The target is a DUF721 domain-containing protein from Actinomycetota, possibly a single domain of a longer chain. Its binding site combines several strands with a helical segment and neighbouring loops.

Target sequence: MNREPEKINPNNNSLGINFKNSKKIENYITNSHYKWAEDVVAGPVLGDTLVVYVDNSRVKKIVQLDEQNLLINIEKNTKISLKNIDIQISNLKQ

Starting sequence of the helical minibinder: MSHEEMYERAREFLKKHGYSKKEREDVVRHLKEDDGLLFAFNRFIGEGNDDLAEQIADYLLSLN

The two are predicted to dock like this:
């Protein structure tokens, strides 16, 4: 089935995955000083939202408490401006 | 869902959407090296967001 191409605004990546920014932010989080950094898996950037995967609701709450600080530090260190973090629970060990 | 179940679900999705056997093997190989994209791929398949799942697959094939 052929889909019509979506219009692409040169200044708008909100309709898809920004793989370049996803990798920059993944690298930032991996090298950050957040105590929870090794307990999460950074997912893709979808528009202005970063997806973050966590093992359980306890880690989810810890990351949620740091959300605004994380968004500020991401922008400071990568120049990427995000609006929020979508925290998803998944089984990271299997 | 285990990692192995996610890889199998990925293979089934890719076959359904016209990816060749070589392409499917290459995508799965890349997914084994990137859990963030694996979890996103699995989520998008489960949500029926075929476009975003295919964006991940096509990106991974571009890394070959």
């Amino acid at each position: 089935m052929n889909r019509e191409p979506e219009k692409i605004n040169p200044n708008n990546n909100s309709l898809g995955i920004n793989f370049k920014n996803s990798k920059k932010i993944e690298n930032y989080i991996t090298n950050s000083h957040y105590k929870w950094a090794e307990d999460v898996v950074a997912g893709p950037v979808l528009g202005d939202t970063l997806v973050v995967y966590v093992d359980n609701s306890r880690v989810k709450k810890i990351v949620q408490l740091d959300e605004q600080n994380l968004l500020i530090n991401i922008e400071k260190n990568t120049k990427i401006s995000l609006k929020n973090i979508d925290i998803q629970i998944s089984n990271l060990k299997q | 869902m285990s990692h192995e179940e996610m890889y199998e679900r990925a293979r089934e999705f890719l076959k359904k959407h016209g990816y060749s056997k070589k392409e499917r093997e290459d995508v799965v190989r890349h997914l084994k090296e990137d859990d963030g994209l694996l979890f996103a791929f699995n989520r998008f398949i489960g949500e029926g967001n075929d476009d975003l799942a295919e964006q991940i697959a096509d990106y991974l094939l571009s890394l070959n």

All structures and outcomes here are computed, and none has been checked by experiment.

At the start, the binder's third helix lies against the target's strands. Binder F39 rests on target V41, Y53 and L92, binder A40 on target P44, and binder F44 on target L46, while binder R43 pairs with target D86. Binder L37, L52, I56 and Y59 gather around target I17 and F19, and binder H3 reaches target Q94. Every edit is made in the binder, and each mutant is compared with the parent sequence, meaning the best design so far.

The first mutant combines L37I and I56K, and is expected to be a much weaker binder. In the parent sequence, L37 in helix 3 and I56 in helix 4 both lie against target F19, with I56 also touching target I17. The mutant cannot be placed reliably on the target. A charged lysine in this nonpolar cluster is a plausible cause, but the change in branching at position 37 could also matter.

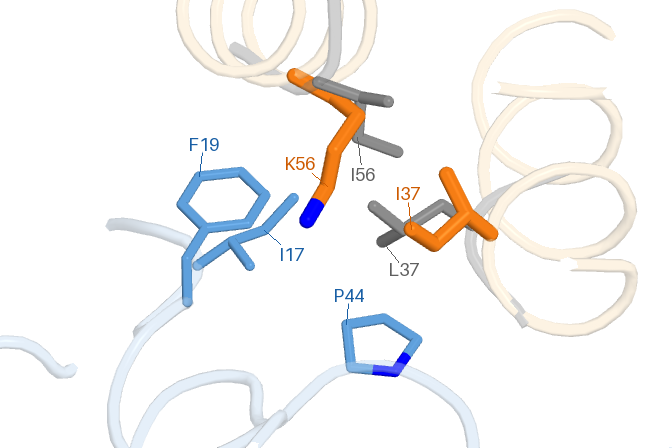
I56K and L37I overlaid on the parent pose near target I17, F19 and P44, with old side chains gray, new ones orange and target residues blue. The close-ups each come from a single predicted structure, whose polar contacts are dashed; some don't hold up in repeat predictions, and the text doesn't count them.

With H3Y and F44L, the modelled interface deteriorates sharply. H3, in helix 1, lies along target Q94 and hydrogen-bonds to its backbone, whereas tyrosine leans on target K93 instead. The smaller leucine at 44 leaves target L46 and only grazes target I17. The binder shifts, perhaps because two separate anchors change at once.

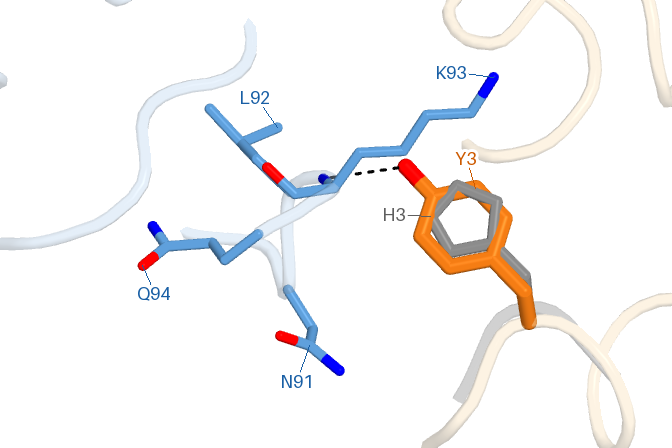
H3Y beside target N91, L92, K93 and Q94.

The pair M1A and D51N is predicted to be tolerated, with essentially no change. The binder's first residue only brushes target N91 as either methionine or alanine, and position 51 in helix 4 has no lasting contact, charged or neutral. The parent sequence is kept.

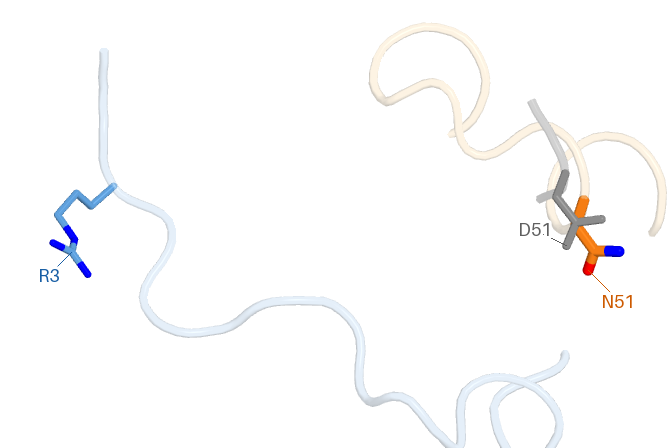
D51N shown with target R3.

For F39H alone, the predicted effect is strongly negative. The phenylalanine sits among target V41, Y53 and L92, and with histidine no dependable pose emerges. Histidine is also aromatic, but it is smaller and more polar, which probably suits this greasy patch poorly.

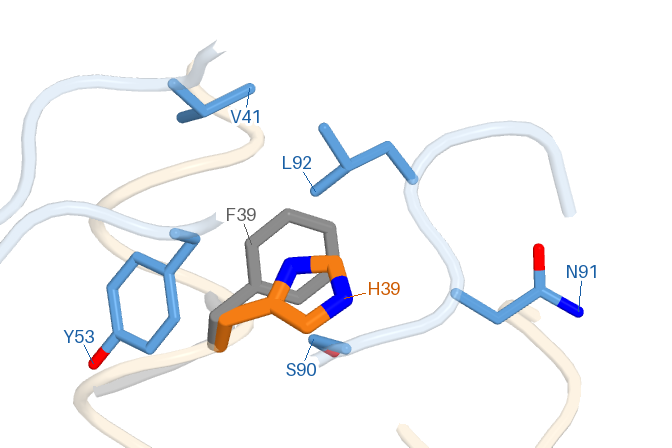
F39H overlaid on the parent pose among target V41, Y53, S90, N91 and L92.

D51E leaves the modelled interaction about the same. The longer acidic side chain finds no regular partner on the target either, and the edit is not adopted.

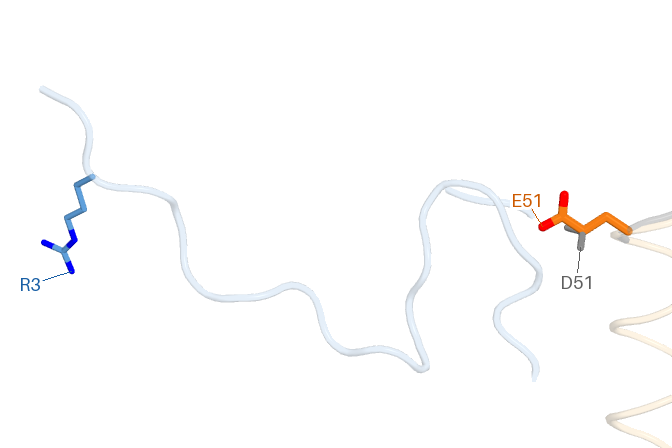
D51E shown with target R3.

Together, A40I and R43S are predicted to be very damaging. In the parent sequence, A40 fits against target P44 and its backbone hydrogen-bonds to target Y53, while R43 forms a salt bridge with target D86 and lies on target Q88. The mutant's placement is uncertain. Isoleucine may crowd a close approach and serine may be too short to reach across, but these effects cannot be separated.

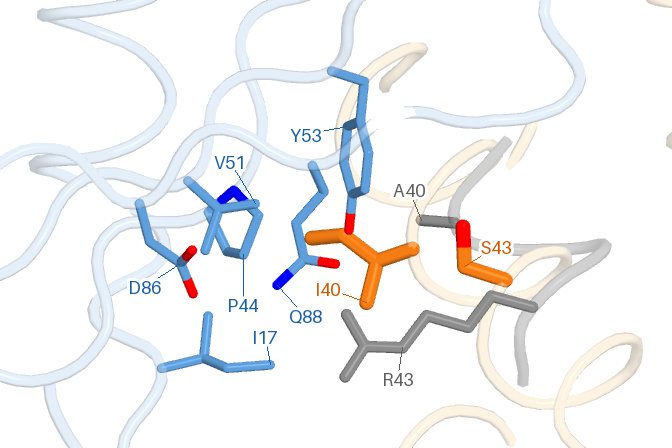
A40I and R43S near target P44, V51, Y53, D86 and Q88.

A mutant carrying S2T and F39N is expected to be a far weaker binder. It has no trustworthy pose. S2, at the binder's tip, hardly meets target Q94, so suspicion falls on the small, polar asparagine replacing the ring at 39. That inference agrees with F39H, although S2T is not tested alone.

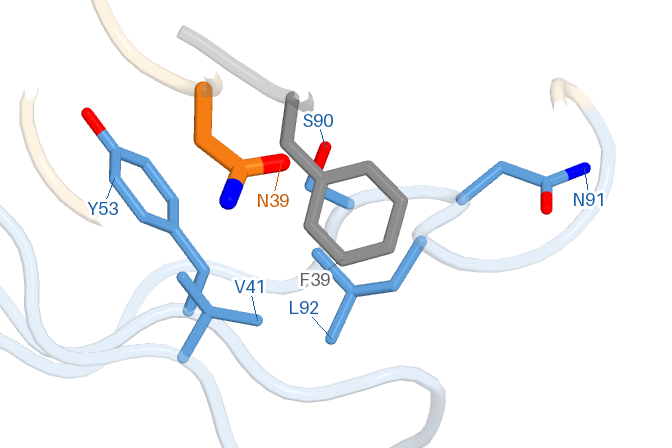
F39N with target V41, Y53, S90, N91 and L92.

With Q55M, the modelled interaction gets weaker. The glutamine in helix 4 hydrogen-bonds to the backbone of target I17. Methionine has no amide with which to do so and settles against target G16, apparently a poor exchange for a specific polar bond.

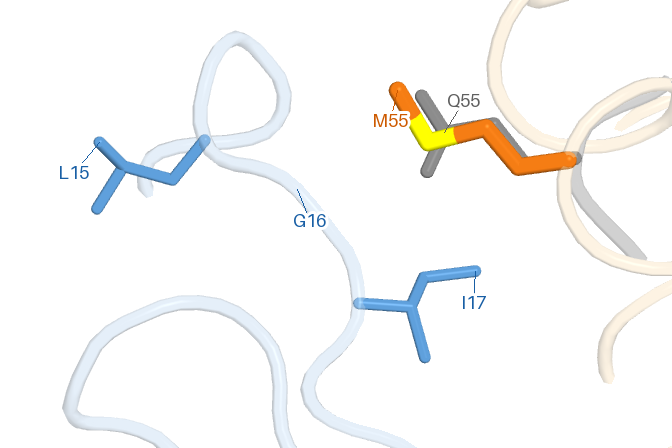
Q55M beside target L15, G16 and I17.

G36L makes the modelled interface deteriorate severely. This helix 3 glycine skims target V41, A42, G43, P44 and Y53. Leucine presses on target S22, E26, A42 and G43, and the binder moves. Binder R43 and F44 pick up packing on target Y53 and P44, respectively, but binder H3 stops packing on target Q94 and binder A40 loses its backbone bond to target Y53. The glycine probably matters because it lets the helix come close.

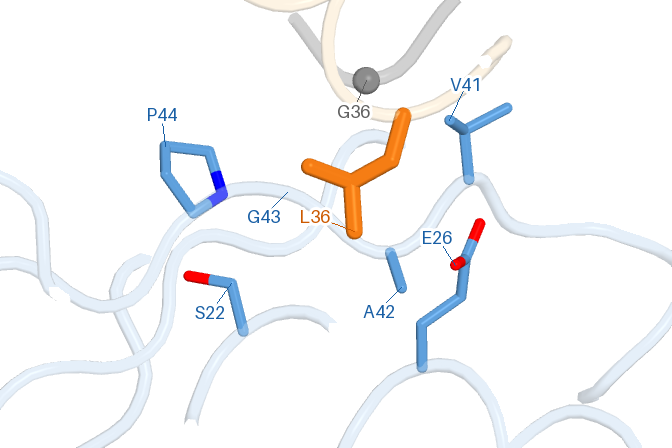
G36L near target S22, E26, V41, A42, G43 and P44.

The predicted effect of F39Y with I56V is negative. Tyrosine keeps the contacts with target V41, Y53 and L92, but brings a hydroxyl to a largely nonpolar spot. The shorter valine holds target F19 and lets go of target I17, which binder F44 now touches. Either edit could account for the decline.

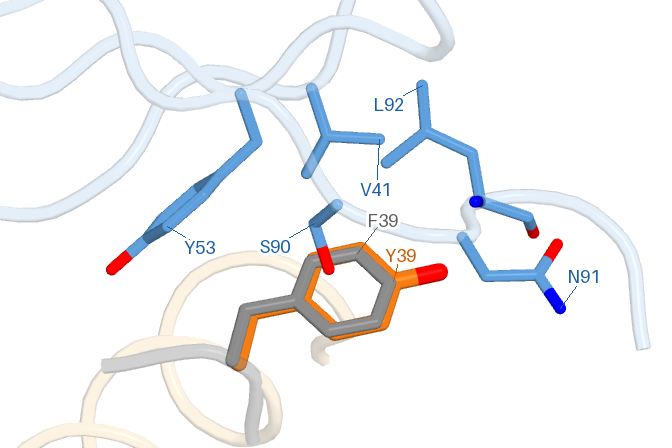
F39Y among target V41, Y53, S90, N91 and L92.

D35L is predicted to be advantageous, and this mutant becomes the parent sequence. Position 35 in helix 3 makes only glancing contact with target V41 and L92, before and after. The gains appear elsewhere: binder H3 hydrogen-bonds to the backbone of target N91, and binder F39 extends its packing to target S90. Removing a charge beside nonpolar residues may help this region settle, and leucine also favors a helix more than aspartate does.

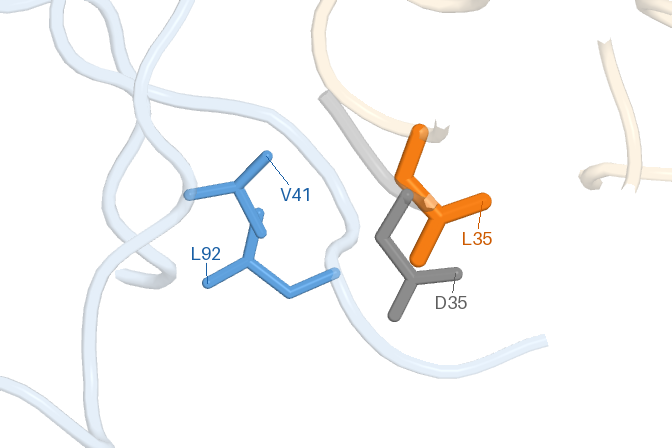
D35L beside target V41 and L92.

On this background, G36H gives what is expected to be a much weaker binder. Histidine hydrogen-bonds to target E26 and lies against it and target A42 and G43, while binder F39 loses touch with target S90. As with leucine, the new contacts seem not to repay the cost of filling the space that glycine leaves.

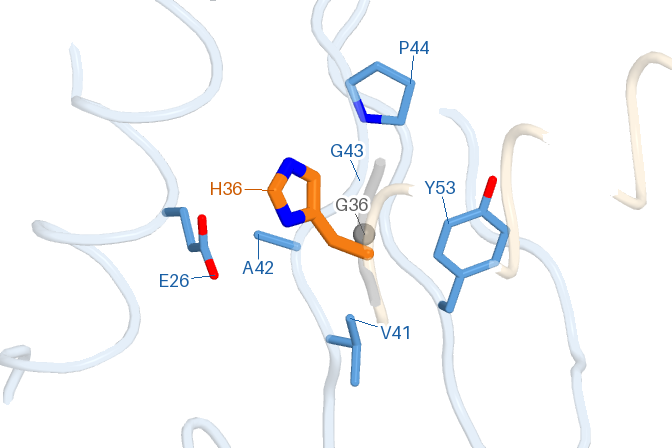
G36H near target E26, V41, A42, G43, P44 and Y53.

When F39Y is paired with L52I, the modelled interaction gets much weaker. Tyrosine still meets target V41, Y53 and L92 but misses target S90, and binder H3 loses its bond to target N91. Position 52 in helix 4 stays on target I17. Both mutants containing F39Y fare poorly, which casts doubt on the hydroxyl without proving it responsible.

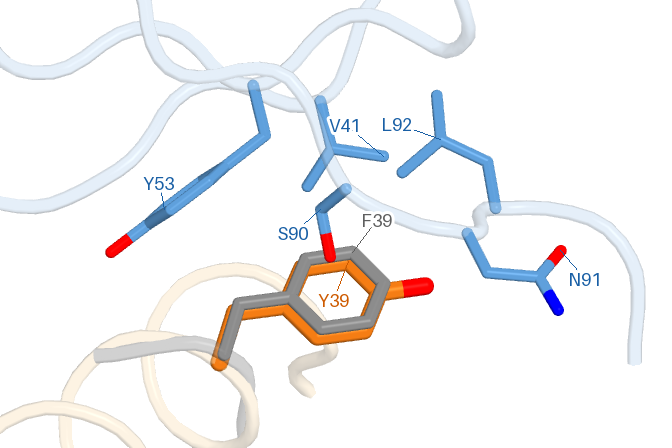
F39Y with target V41, Y53, S90, N91 and L92.

Combining G36R and F39V has a large negative predicted effect. Arginine forms a salt bridge with target E26 and touches target V41, while valine keeps target Y53 and L92 but gives up target V41 and S90. The binder shifts, bringing its A40 and R43 against target Y53 and giving R43 a hydrogen bond to target Q88. Binder H3 loses its hold on target N91 and Q94, and binder A40 loses its backbone bond to target Y53. A new salt bridge does not rescue this combination.

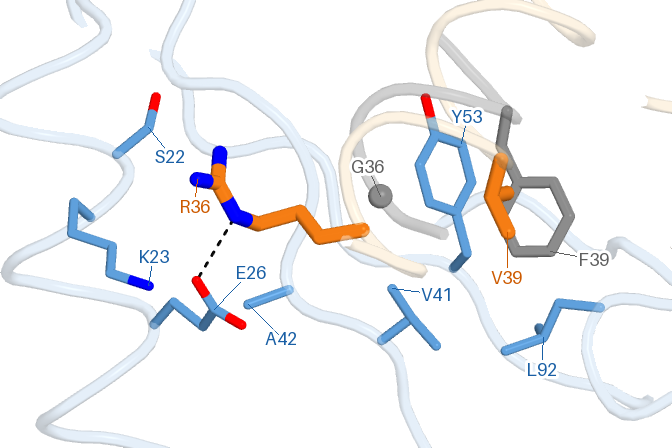
G36R and F39V near target K23, E26, V41, A42, Y53 and L92.

With F13Y and E54R, the modelled interface improves, and both edits enter the parent sequence. Neither position 13 in helix 1 nor position 54 in helix 4 has a persistent target contact, before or after. The one addition is that binder Q55 rests on target F19. The contacts do little to explain the gain, and neither edit can be credited alone.

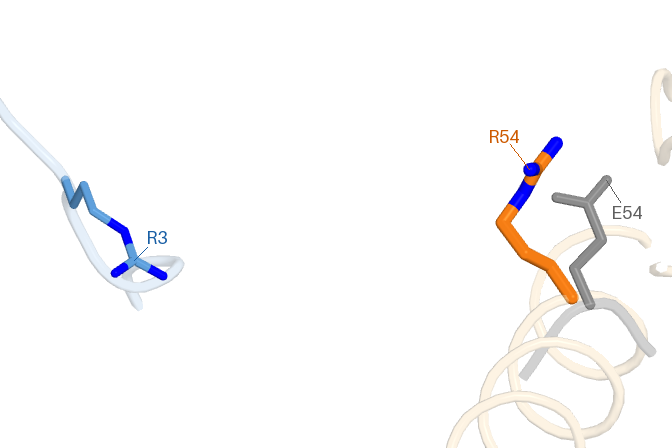
E54R shown with target R3.

Y59I is predicted to be damaging. The tyrosine in helix 4 lies on target F19, and isoleucine reaches both target I17 and F19. Binder L63 gains target F19 and binder L37 gains target P44, but binder Q55 and I56 both come away from F19. The aromatic ring may organize this cluster better than a compact, branched side chain.

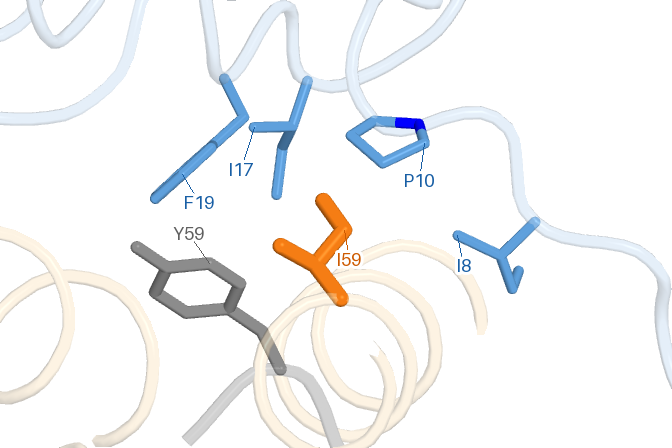
Y59I near target I8, P10, I17 and F19.

For R43Q, the predicted effect is positive, and the edit is kept. Arginine's salt bridge with target D86 gives way to a glutamine that hydrogen-bonds to target Y53 and lies on target Q88. The backbone of binder M1 now bonds to target N91, binder H3 bonds to the backbone of target L92, and binder F39 reaches target N91, although binder Q55 leaves target F19. A shorter, neutral side chain that can still hydrogen-bond may seat the helix better against the strands.

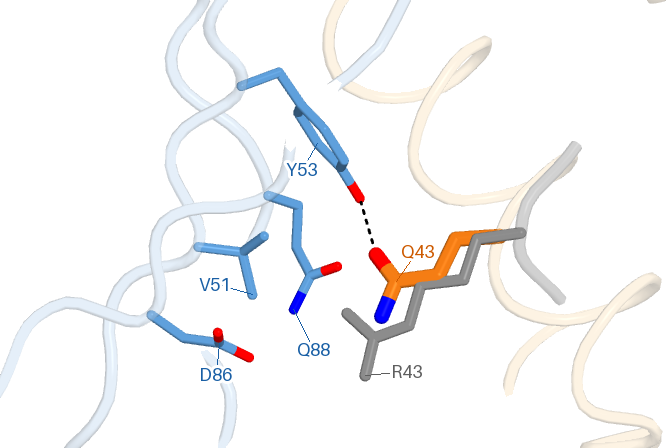
R43Q near target V51, Y53, D86 and Q88.

The best design overall carries F13Y, D35L, R43Q and E54R. It is expected to be a much stronger binder than the starting design, and its interface is predicted with confidence.

Final sequence: MSHEEMYERAREYLKKHGYSKKEREDVVRHLKEDLGLLFAFNQFIGEGNDDLARQIADYLLSLN

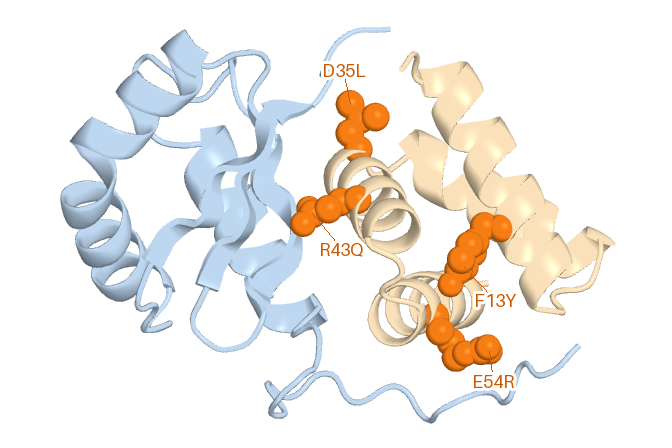
The final complex, with the target pale blue, the binder pale orange and the side chains that differ from the start as orange spheres.

The predictions favor a binder that lays helix 3 closely against the target's strands. That means glycine at binder position 36 and phenylalanine at 39, against target V41, Y53 and L92. They also favor leucine over aspartate at 35, and glutamine over arginine at 43, where it bonds to target Y53. Binder A40 and F44 cover target P44 and L46, though both are varied only alongside other edits.

Around target I17 and F19, the favored design keeps nonpolar L37, L52 and I56, an aromatic Y59, and Q55 for its bond to the target backbone. Binder H3 holds the target's terminal loop from N91 to Q94. The final model also has salt bridges from binder E23 and D58 to target R3, and from binder D34 to target K23, but no edit tests them. Binder Y13 and R54 help as a pair, while position 51 is indifferent to the edits tried.

The predictions argue against bulk at binder position 36, smaller or more polar residues at 39, removing the amide at 55 or the ring at 59, and, less certainly, a charge at 56. A new contact is not enough if it disturbs the fit of the rest.